Designing a minibinder against an Azotobacter DUF2833 protein

The surface our binder covers is largely a set of strands and adjoining loops, where aromatic and aliphatic side chains lie among charged ones. It belongs to a DUF2833 domain-containing protein from Azotobacter, and the binder is a helical protein of 93 residues.

Target: MCSLEPVTARVIKRMAETARDADRLEFEAIQGWSVLDELRRAVELSYHCRAFYLQGELAGIFGCIHHEENTGWPWLISGEAVNRGRKAFLIACREQVSIMRRNHSVLLNFTDARYSRALAWMRWMGFEMHAAVPYGVNGEPFHPFTMRGQ

Starting binder: MSAGAKALIDLYAKVYDLDPDEKKKETKKFDKAFKELEKKVKEIYKKNGNEVTYDEVVKVARKLAKKYLKGSPFSHAVLVLFASPKFWKKILQ

In silico complex, binder last:
Amino acid sequence: MCSLEPVTARVIKRMAETARDADRLEFEAIQGWSVLDELRRAVELSYHCRAFYLQGELAGIFGCIHHEENTGWPWLISGEAVNRGRKAFLIACREQVSIMRRNHSVLLNFTDARYSRALAWMRWMGFEMHAAVPYGVNGEPFHPFTMRGQ
Amino acid sequence: MSAGAKALIDLYAKVYDLDPDEKKKETKKFDKAFKELEKKVKEIYKKNGNEVTYDEVVKVARKLAKKYLKGSPFSHAVLVLFASPKFWKKILQ
Repeated sequence: MCSLEPVTARVIKRMAETARDADRLEFEAIQGWSVLDELRRAVELSYHCRAFYLQGELAGIFGCIHHEENTGWPWLISGEAVNRGRKAFLIACREQVSIMRRNHSVLLNFTDARYSRALAWMRWMGFEMHAAVPYGVNGEPFHPFTMRGQ
Repeated sequence: MSAGAKALIDLYAKVYDLDPDEKKKETKKFDKAFKELEKKVKEIYKKNGNEVTYDEVVKVARKLAKKYLKGSPFSHAVLVLFASPKFWKKILQ
């Protein structure tokens, strides 16, 4: 059983506590903030944001931020619980990407090149993956990923 | 413009489906913002005794993106470039 729920302050704290190590490294590479502070900012800025539960257990949070030029900035953080239902999680994410495509002419964000599993997830969801560029406070290699809207 | 900046602008032009004339026009706006940003980062560097922080660079980059690149597909690209210390270290020698 899976569900999508609103994201509250309590959910943000729980996600930060249970995030996978690769998600922590990715979020902390952006501005050098803790994963908790970066996630708070991402949720605050998002026009669309949902928590994903697998059998009552928090497995991830995803959202989208508006940018200029009708651009959506999709983002995702996952926890260990996602391993119990990866396919259900990714299907839910792809459905949300479908919604985001209706709201924007371009979806664009960057994913940590060290996080090979996230790269595979982005490709499976239909994103175009581009050559890595330096990104974030320490200039770590990140792959831009894009999708055209509908 | 550096090779890194050119690669990112080419990506954004492709993603936003800019034709050659649009790309040329928006690239001129980007170059203007980029040159002024280089100048201001160097000024901060000298004023602070040969130091500049990430936050100082990003703050200036946001202002210049608003000034020169409002409504431009390249507005975000300038922020991405200047969020990387590896990029602007080359500006400072």

All structures here are models, so every effect on binding is a prediction, not a measurement. Replacements are always in the binder, and each mutant is compared with the parent sequence, the best design up to that point.

Mutant 1. We begin with Lys14→Phe + Ser84→Asp. Lys14, in helix 1, forms a salt bridge with target Glu128, while loop residue Ser84 grazes target Pro134, Gly136 and Gly139. Predicted affinity falls steeply, and no reliable binding arrangement emerges. Losing the charge pair or putting a carboxylate beside a largely nonpolar loop could be responsible.

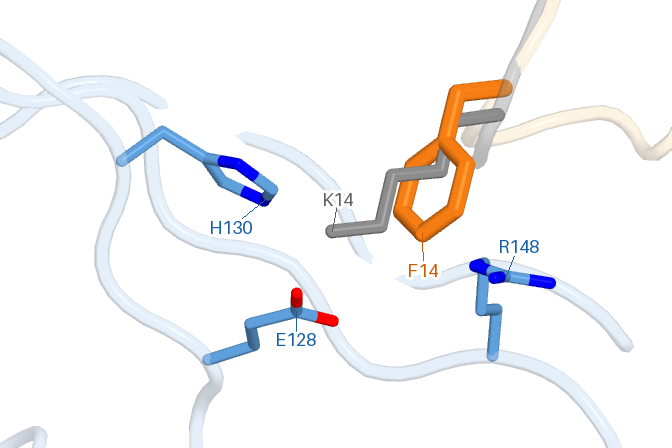
Lys14→Phe near target Glu128, His130 and Arg148, with the old side chain gray, the new one orange and target residues blue. Each close-up shows one of several predicted models, with close polar atoms joined by dashes; some don't hold up in repeat predictions, and the text doesn't count them.

Mutant 2. Lys86→Tyr changes a helix 5 residue that only brushes target Asn138 and Gly139. Predicted affinity holds steady, so the parent sequence stays. The ring rests on target Pro134 and Gly139, but other contacts come and go, with no net benefit.

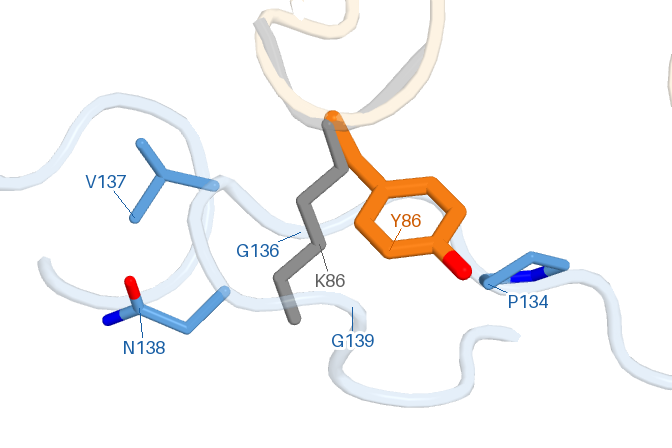
Lys86→Tyr beside target Pro134 through Gly139, with the old binder laid onto the new pose.

Mutant 3. Next comes Tyr16→Val + Ser75→Lys. Tyr16, in helix 1, hydrogen-bonds to target Thr71 and lies against Val106; Ser75, in helix 4, skims target Glu68. The predicted loss is large, leaving no credible pose. Valine lacks tyrosine's reach and hydroxyl, a plausible cause, though the lysine may contribute.

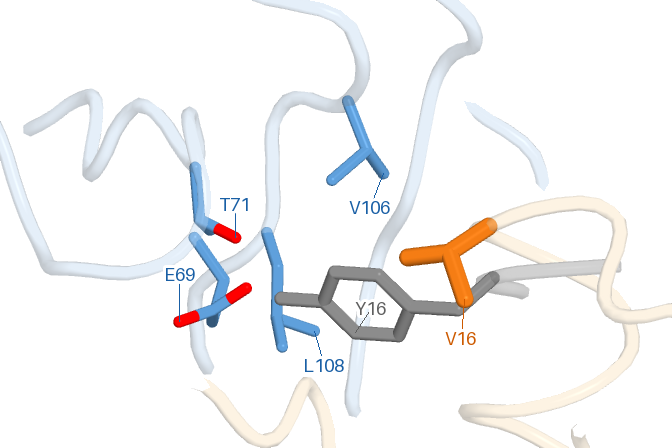
Tyr16→Val near target Glu69, Thr71, Val106 and Leu108.

Mutant 4. In Leu8→Tyr + Ser84→Ile, the helix 1 leucine has no lasting target contact, and the serine grazes the target loop around Gly136. The pair is expected to enhance affinity and becomes the parent sequence. Tyr8 meets target Val133 and hydrogen-bonds to the Pro134 backbone, while Ile84 covers target Tyr135, Gly136 and Val137. Both probably bury more nonpolar surface, but we cannot divide the credit.

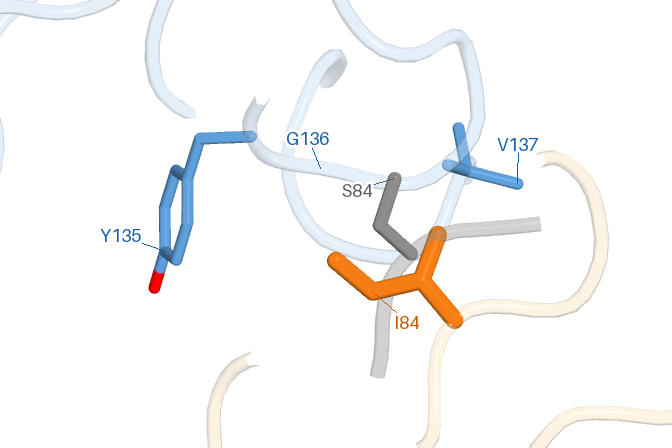
Ser84→Ile beside target Tyr135, Gly136 and Val137, with the old binder laid onto the new pose.

Mutant 5. Now consider Tyr8→Gln + Gly71→Ala + Leu79→Val + Ile84→Ser. Tyr8 and Ile84 hold the target stretch from Val133 to Val137; Gly71 and Leu79 lightly touch target Glu69 and Glu68, respectively. This set is predicted to destabilize the complex greatly. Gln8 still reaches target Val133 but lacks the backbone hydrogen bond. Ser84 bonds to the target's Gly136 backbone, seemingly a poor trade for isoleucine's packing.

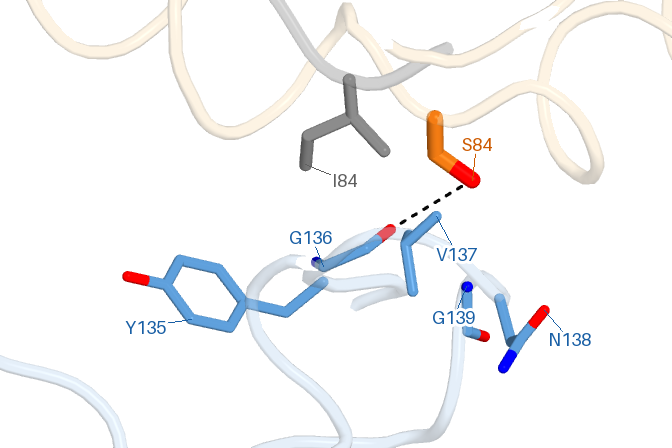
Ile84→Ser beside target Tyr135 through Gly139.

Mutant 6. Ala7→Phe + Val80→Ile enlarges two residues: Ala7, in helix 1, just reaches target Val133, and Val80, in helix 4, sits against target Trp73 and Tyr135. Predicted affinity falls. Phe7 leans on target Val133, and Ile80 exchanges target Tyr135 for Phe110. Either may crowd the fit, though the contacts give no clear explanation.

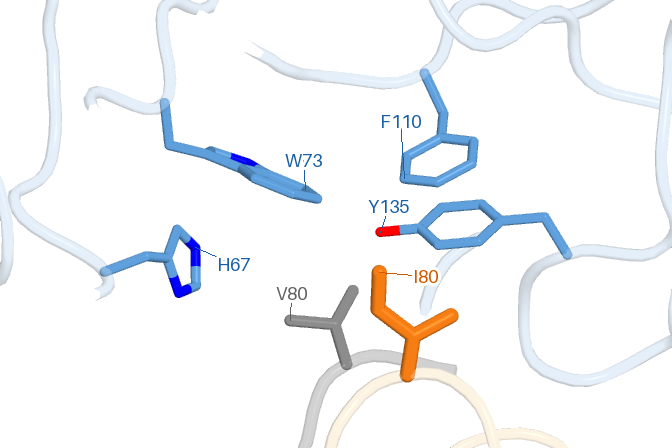
Val80→Ile among target His67, Trp73, Phe110 and Tyr135.

Mutant 7. Here we have Lys14→Arg + Tyr54→Gly + Pro73→Glu + Leu81→Asp. On the target, Lys14 engages Glu128 and His130, Tyr54 meets Gln31, Pro73 grazes Glu69, and Leu81 lies against Phe110 and Tyr135. The result is a large predicted loss, without a dependable pose. Aspartate against aromatic rings is one suspect, and glutamate beside another glutamate is a second.

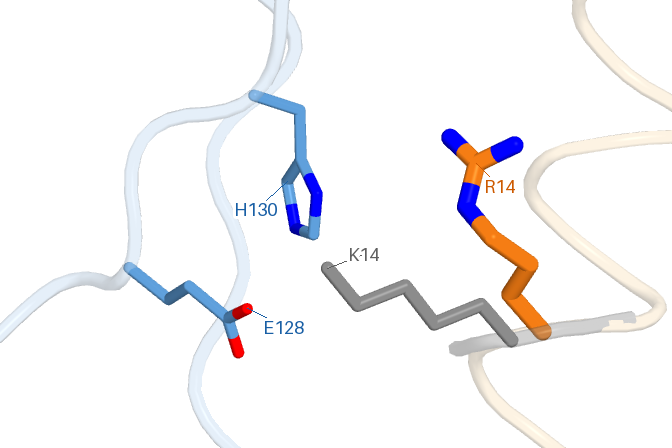
Lys14→Arg near target Glu128 and His130.

Mutant 8. Take Tyr8→Asp + Tyr54→His + Ser72→Arg + Val80→Phe. The old residues contact, in order, target Val133 and Pro134, Gln31, Glu69 (faintly), and Trp73 and Tyr135. The combination is expected to reduce affinity sharply. The binder sits differently, with His54 on target Arg41 and Arg72 on target His67 and Glu68. Asp8 and Phe80 scarcely touch anything, suggesting that two nonpolar anchors have been lost.

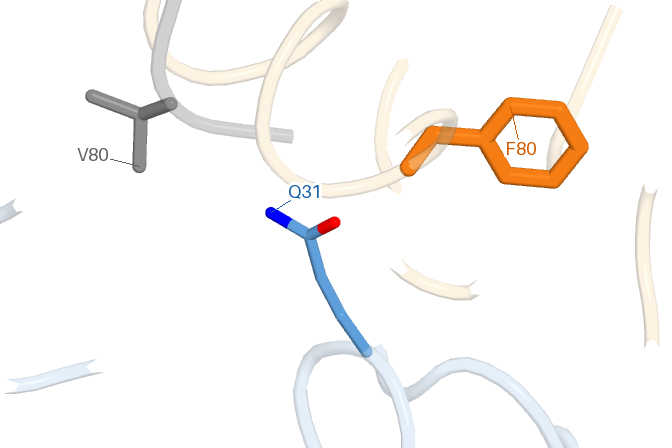
Val80→Phe near target Gln31, with the old binder laid onto the new pose.

Mutant 9. Ala83→Arg alters a helix 4 residue with no persistent target contact. Predicted affinity rises, and the arginine joins the parent sequence. It hydrogen-bonds to target Gln31, and binder Phe87 now meets target Pro134. The long side chain probably reaches a polar partner that alanine cannot.

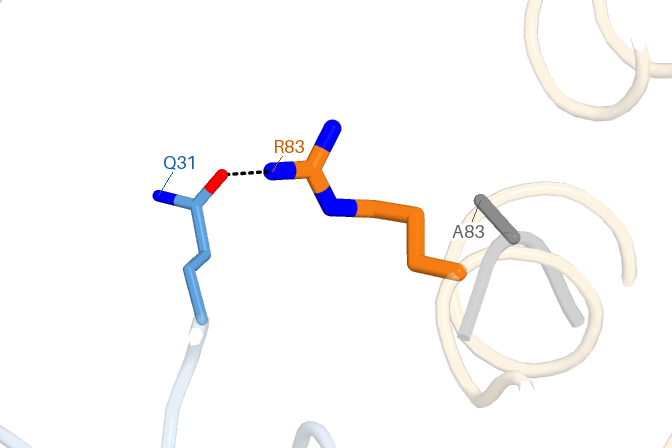
Ala83→Arg beside target Gln31.

Mutant 10. Leu11→Phe concerns a helix 1 residue nestled against target Phe110, His130 and Pro144. It is predicted to destabilize the complex severely. The ring gains target Leu108 and Thr146 but leaves Phe110, while binder Lys14 and Val15 lose packing. In this setting, the extra bulk may unseat its neighbors.

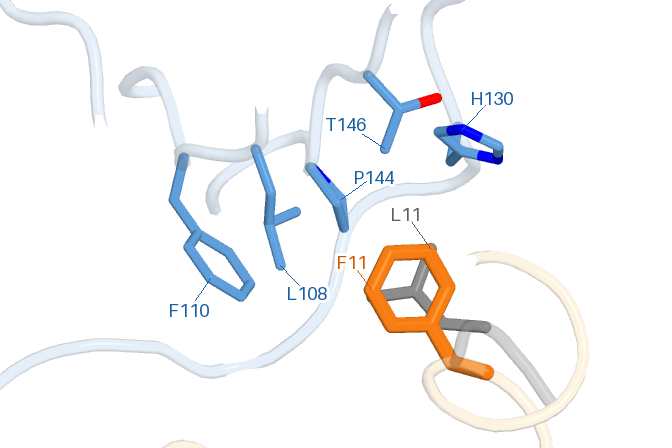
Leu11→Phe among target Leu108, Phe110, His130, Pro144 and Thr146.

Mutant 11. We turn to Tyr8→Ile + Tyr16→Arg + Ser72→Tyr + Phe87→Tyr. On the target, Tyr8 touches Phe110, Val133 and Pro134, Tyr16 holds Thr71 and Val106, Ser72 skims Glu69, and Phe87 rests on Pro134. Predicted affinity falls a long way, and the model finds no convincing pose. Removing both hydrogen-bonding tyrosines is a likely cause, though neither is tested alone.

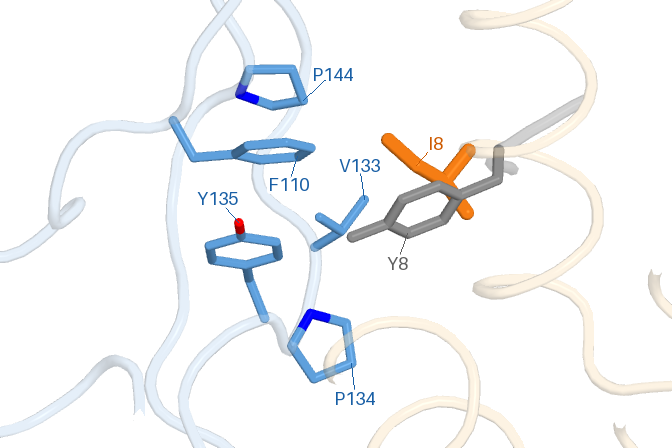
Tyr8→Ile near target Phe110, Val133, Pro134, Tyr135 and Pro144.

Mutant 12. In Asp31→Glu + Pro85→Arg, the helix 2 aspartate has no stable target contact, while the helix 5 proline lies on target Val137. Predicted affinity is about unchanged, and neither replacement is kept. Unlike proline, Arg85 has a backbone NH, and it forms a main-chain hydrogen bond with target Val137. Contacts lost at binder His76 and Phe87 may offset this.

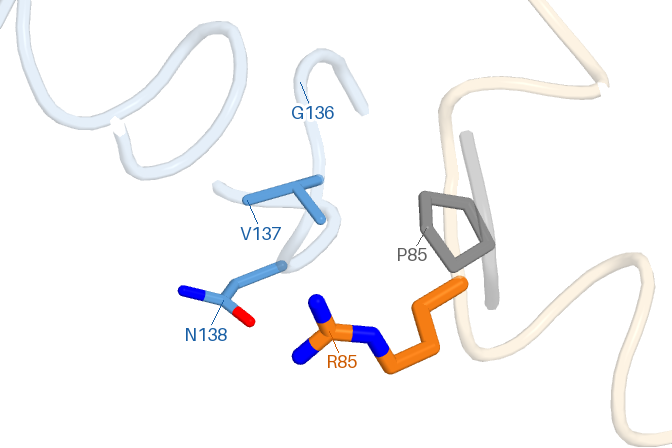
Pro85→Arg beside target Gly136, Val137 and Asn138.

Mutant 13. Val58→Ser changes a helix 3 residue that makes no steady contact with the target. No appreciable change in affinity is expected, and the parent sequence stands. Serine likewise finds no partner, which probably explains the indifference.

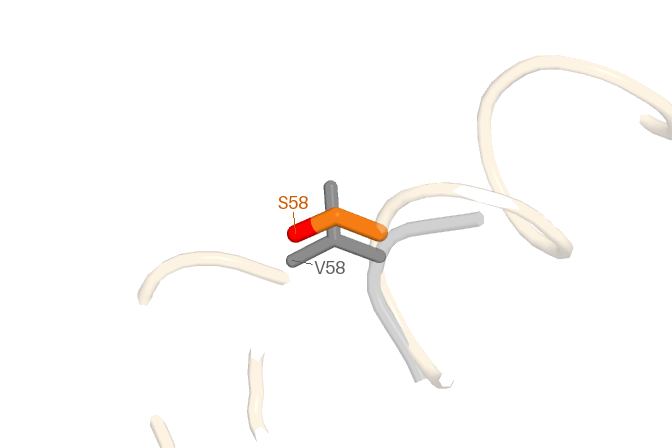
Val58→Ser, with no target residue close enough to draw.

Mutant 14. Leu11→Gln + His76→Asn involves the leucine on target Phe110, His130 and Pro144, and a helix 4 histidine that touches target Trp73 and hydrogen-bonds to His67. We see a large predicted loss and no trustworthy pose. A polar amide probably suits the leucine's nonpolar seat badly, although Asn76 may share the blame.

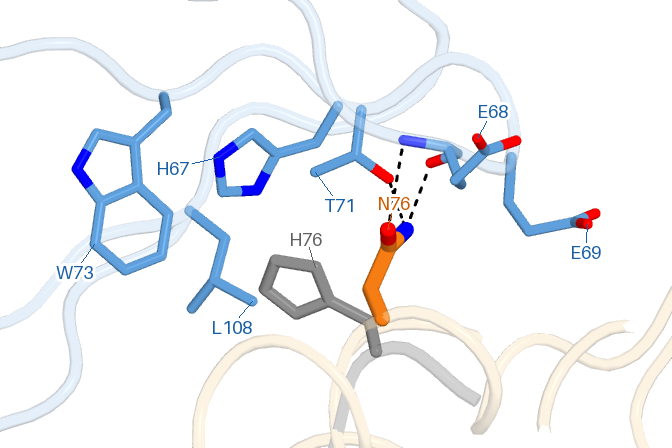
His76→Asn near target His67, Glu68, Glu69, Thr71, Trp73 and Leu108.

Mutant 15. Tyr8→Leu + Arg83→Leu replaces the residues hydrogen-bonded to target Pro134 and Gln31, respectively. This is expected to reduce affinity greatly. Leu8 only grazes target Phe110, Leu83 finds no partner, and binder Leu11, Pro85 and Phe87 lose contacts. Hydrophobicity alone apparently cannot substitute for reach and hydrogen bonding here.

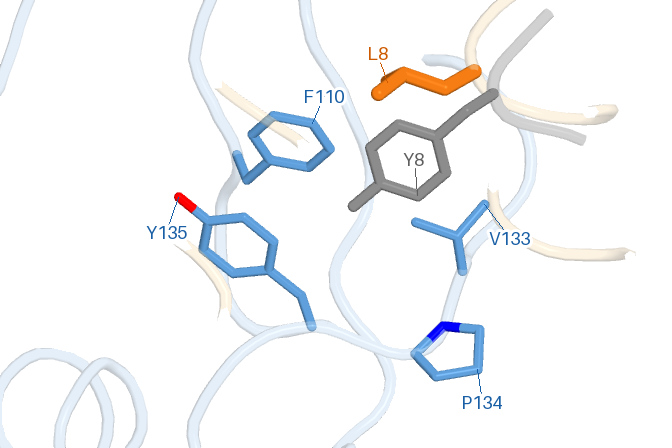
Tyr8→Leu near target Phe110, Val133, Pro134 and Tyr135.

Mutant 16. Next is Leu11→Phe + Asp17→Glu + Tyr54→Asn + Pro85→Arg. Leu11 sits on target Phe110, His130 and Pro144, and Pro85 on target Val137; Asp17 and Tyr54 just brush target Arg148 and Gln31, respectively. Together they are predicted to stabilize the complex, and all four enter the parent sequence.

The pose shifts, and binder Lys14 gives up its salt bridge. Phe11 meets target Leu108, His130 and Pro144, and the longer Glu17 forms a salt bridge with target Arg148. Asn54 touches target Val137, while Arg85 hydrogen-bonds to that residue's backbone and to target Asn138. Since Phe11 alone gave a large predicted loss, the shift may be what accommodates it.

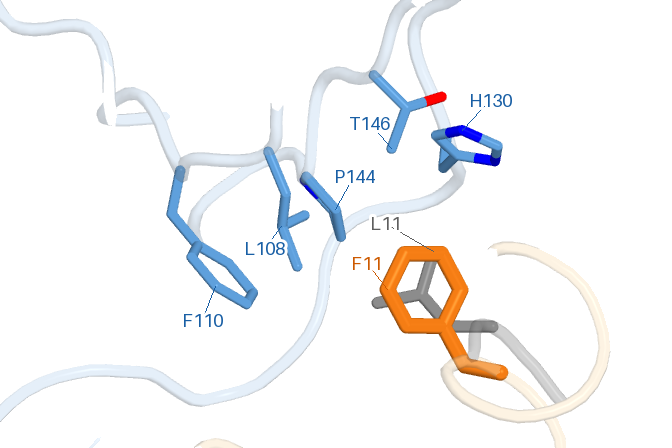
Leu11→Phe among target Leu108, Phe110, His130, Pro144 and Thr146.

Mutant 17. Lys86→Phe revisits a helix 5 lysine that now has no regular target contact. Predicted affinity falls. The ring lies on target Pro134 and Gly139, as tyrosine did without benefit, and binder His76 loses a hydrogen bond to target Trp73. The local contacts do not explain the decline.

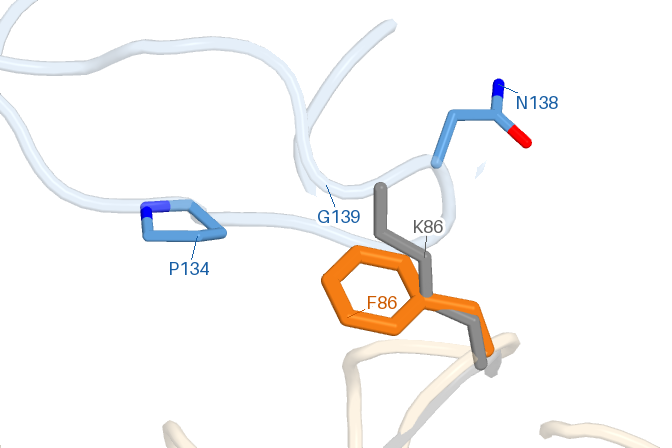
Lys86→Phe near target Pro134, Asn138 and Gly139.

Mutant 18. In Gly4→Leu + His76→Gly, the helix 1 glycine has no lasting target contact, while the histidine lies against target His67 and Trp73 and hydrogen-bonds to the latter. The outcome is a predicted gain, and both replacements are kept. Leu4 rests on target Pro134, and Gly76 makes no steady contact. Leucine's packing and helix preference may help, or removing histidine may relieve crowding; the two are not separated.

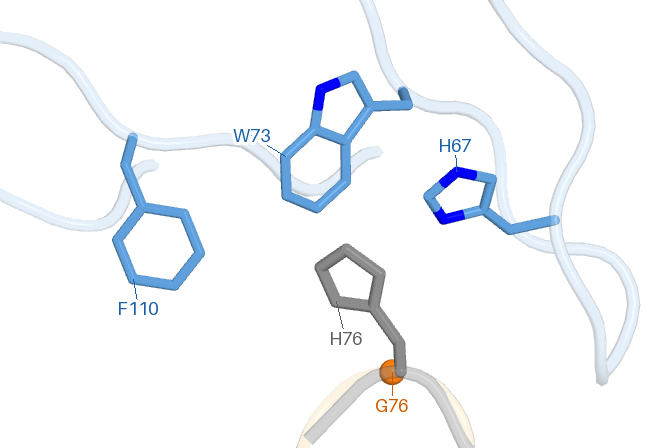
His76→Gly near target His67, Trp73 and Phe110.

That last mutant is the best design overall, with a confidently modeled interface and a large predicted gain over the start.

Final binder: MSALAKAYIDFYAKVYELDPDEKKKETKKFDKAFKELEKKVKEIYKKNGNEVTNDEVVKVARKLAKKYLKGSPFSGAVLVLFRIRKFWKKILQ

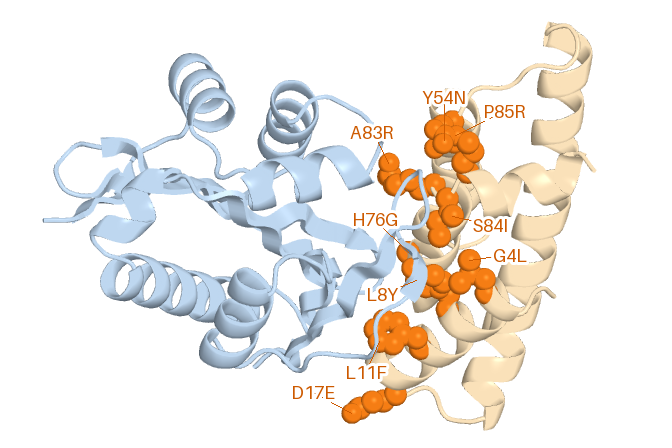
The final complex, with the target pale blue, the binder pale orange and side chains that differ from the start shown as orange spheres.

So what does this target want? The predictions favor nonpolar coverage of its strands, supported by well-placed hydrogen bonds. In binder helix 1, that means tyrosine at 8 for target Phe110, Val133 and the Pro134 backbone, and tyrosine at 16 for target Thr71 and Val106. Position 11 calls for a hydrophobic residue on target His130 and Pro144, with phenylalanine favored only alongside other changes. The favored combinations also place Leu4 on target Pro134, and compact Val80 and Ile84 around target Tyr135.

Around this core, the models favor long polar side chains: binder Arg83 toward target Gln31, the only gain traced to a single replacement, Glu17 toward target Arg148, and Arg85 along target Val137 and Asn138. They argue against small or acidic substitutes at the nonpolar anchors, and against adding rings at binder position 86 merely to make contacts. Most of these preferences come from combined replacements, so each may depend on its neighbors and on the pose.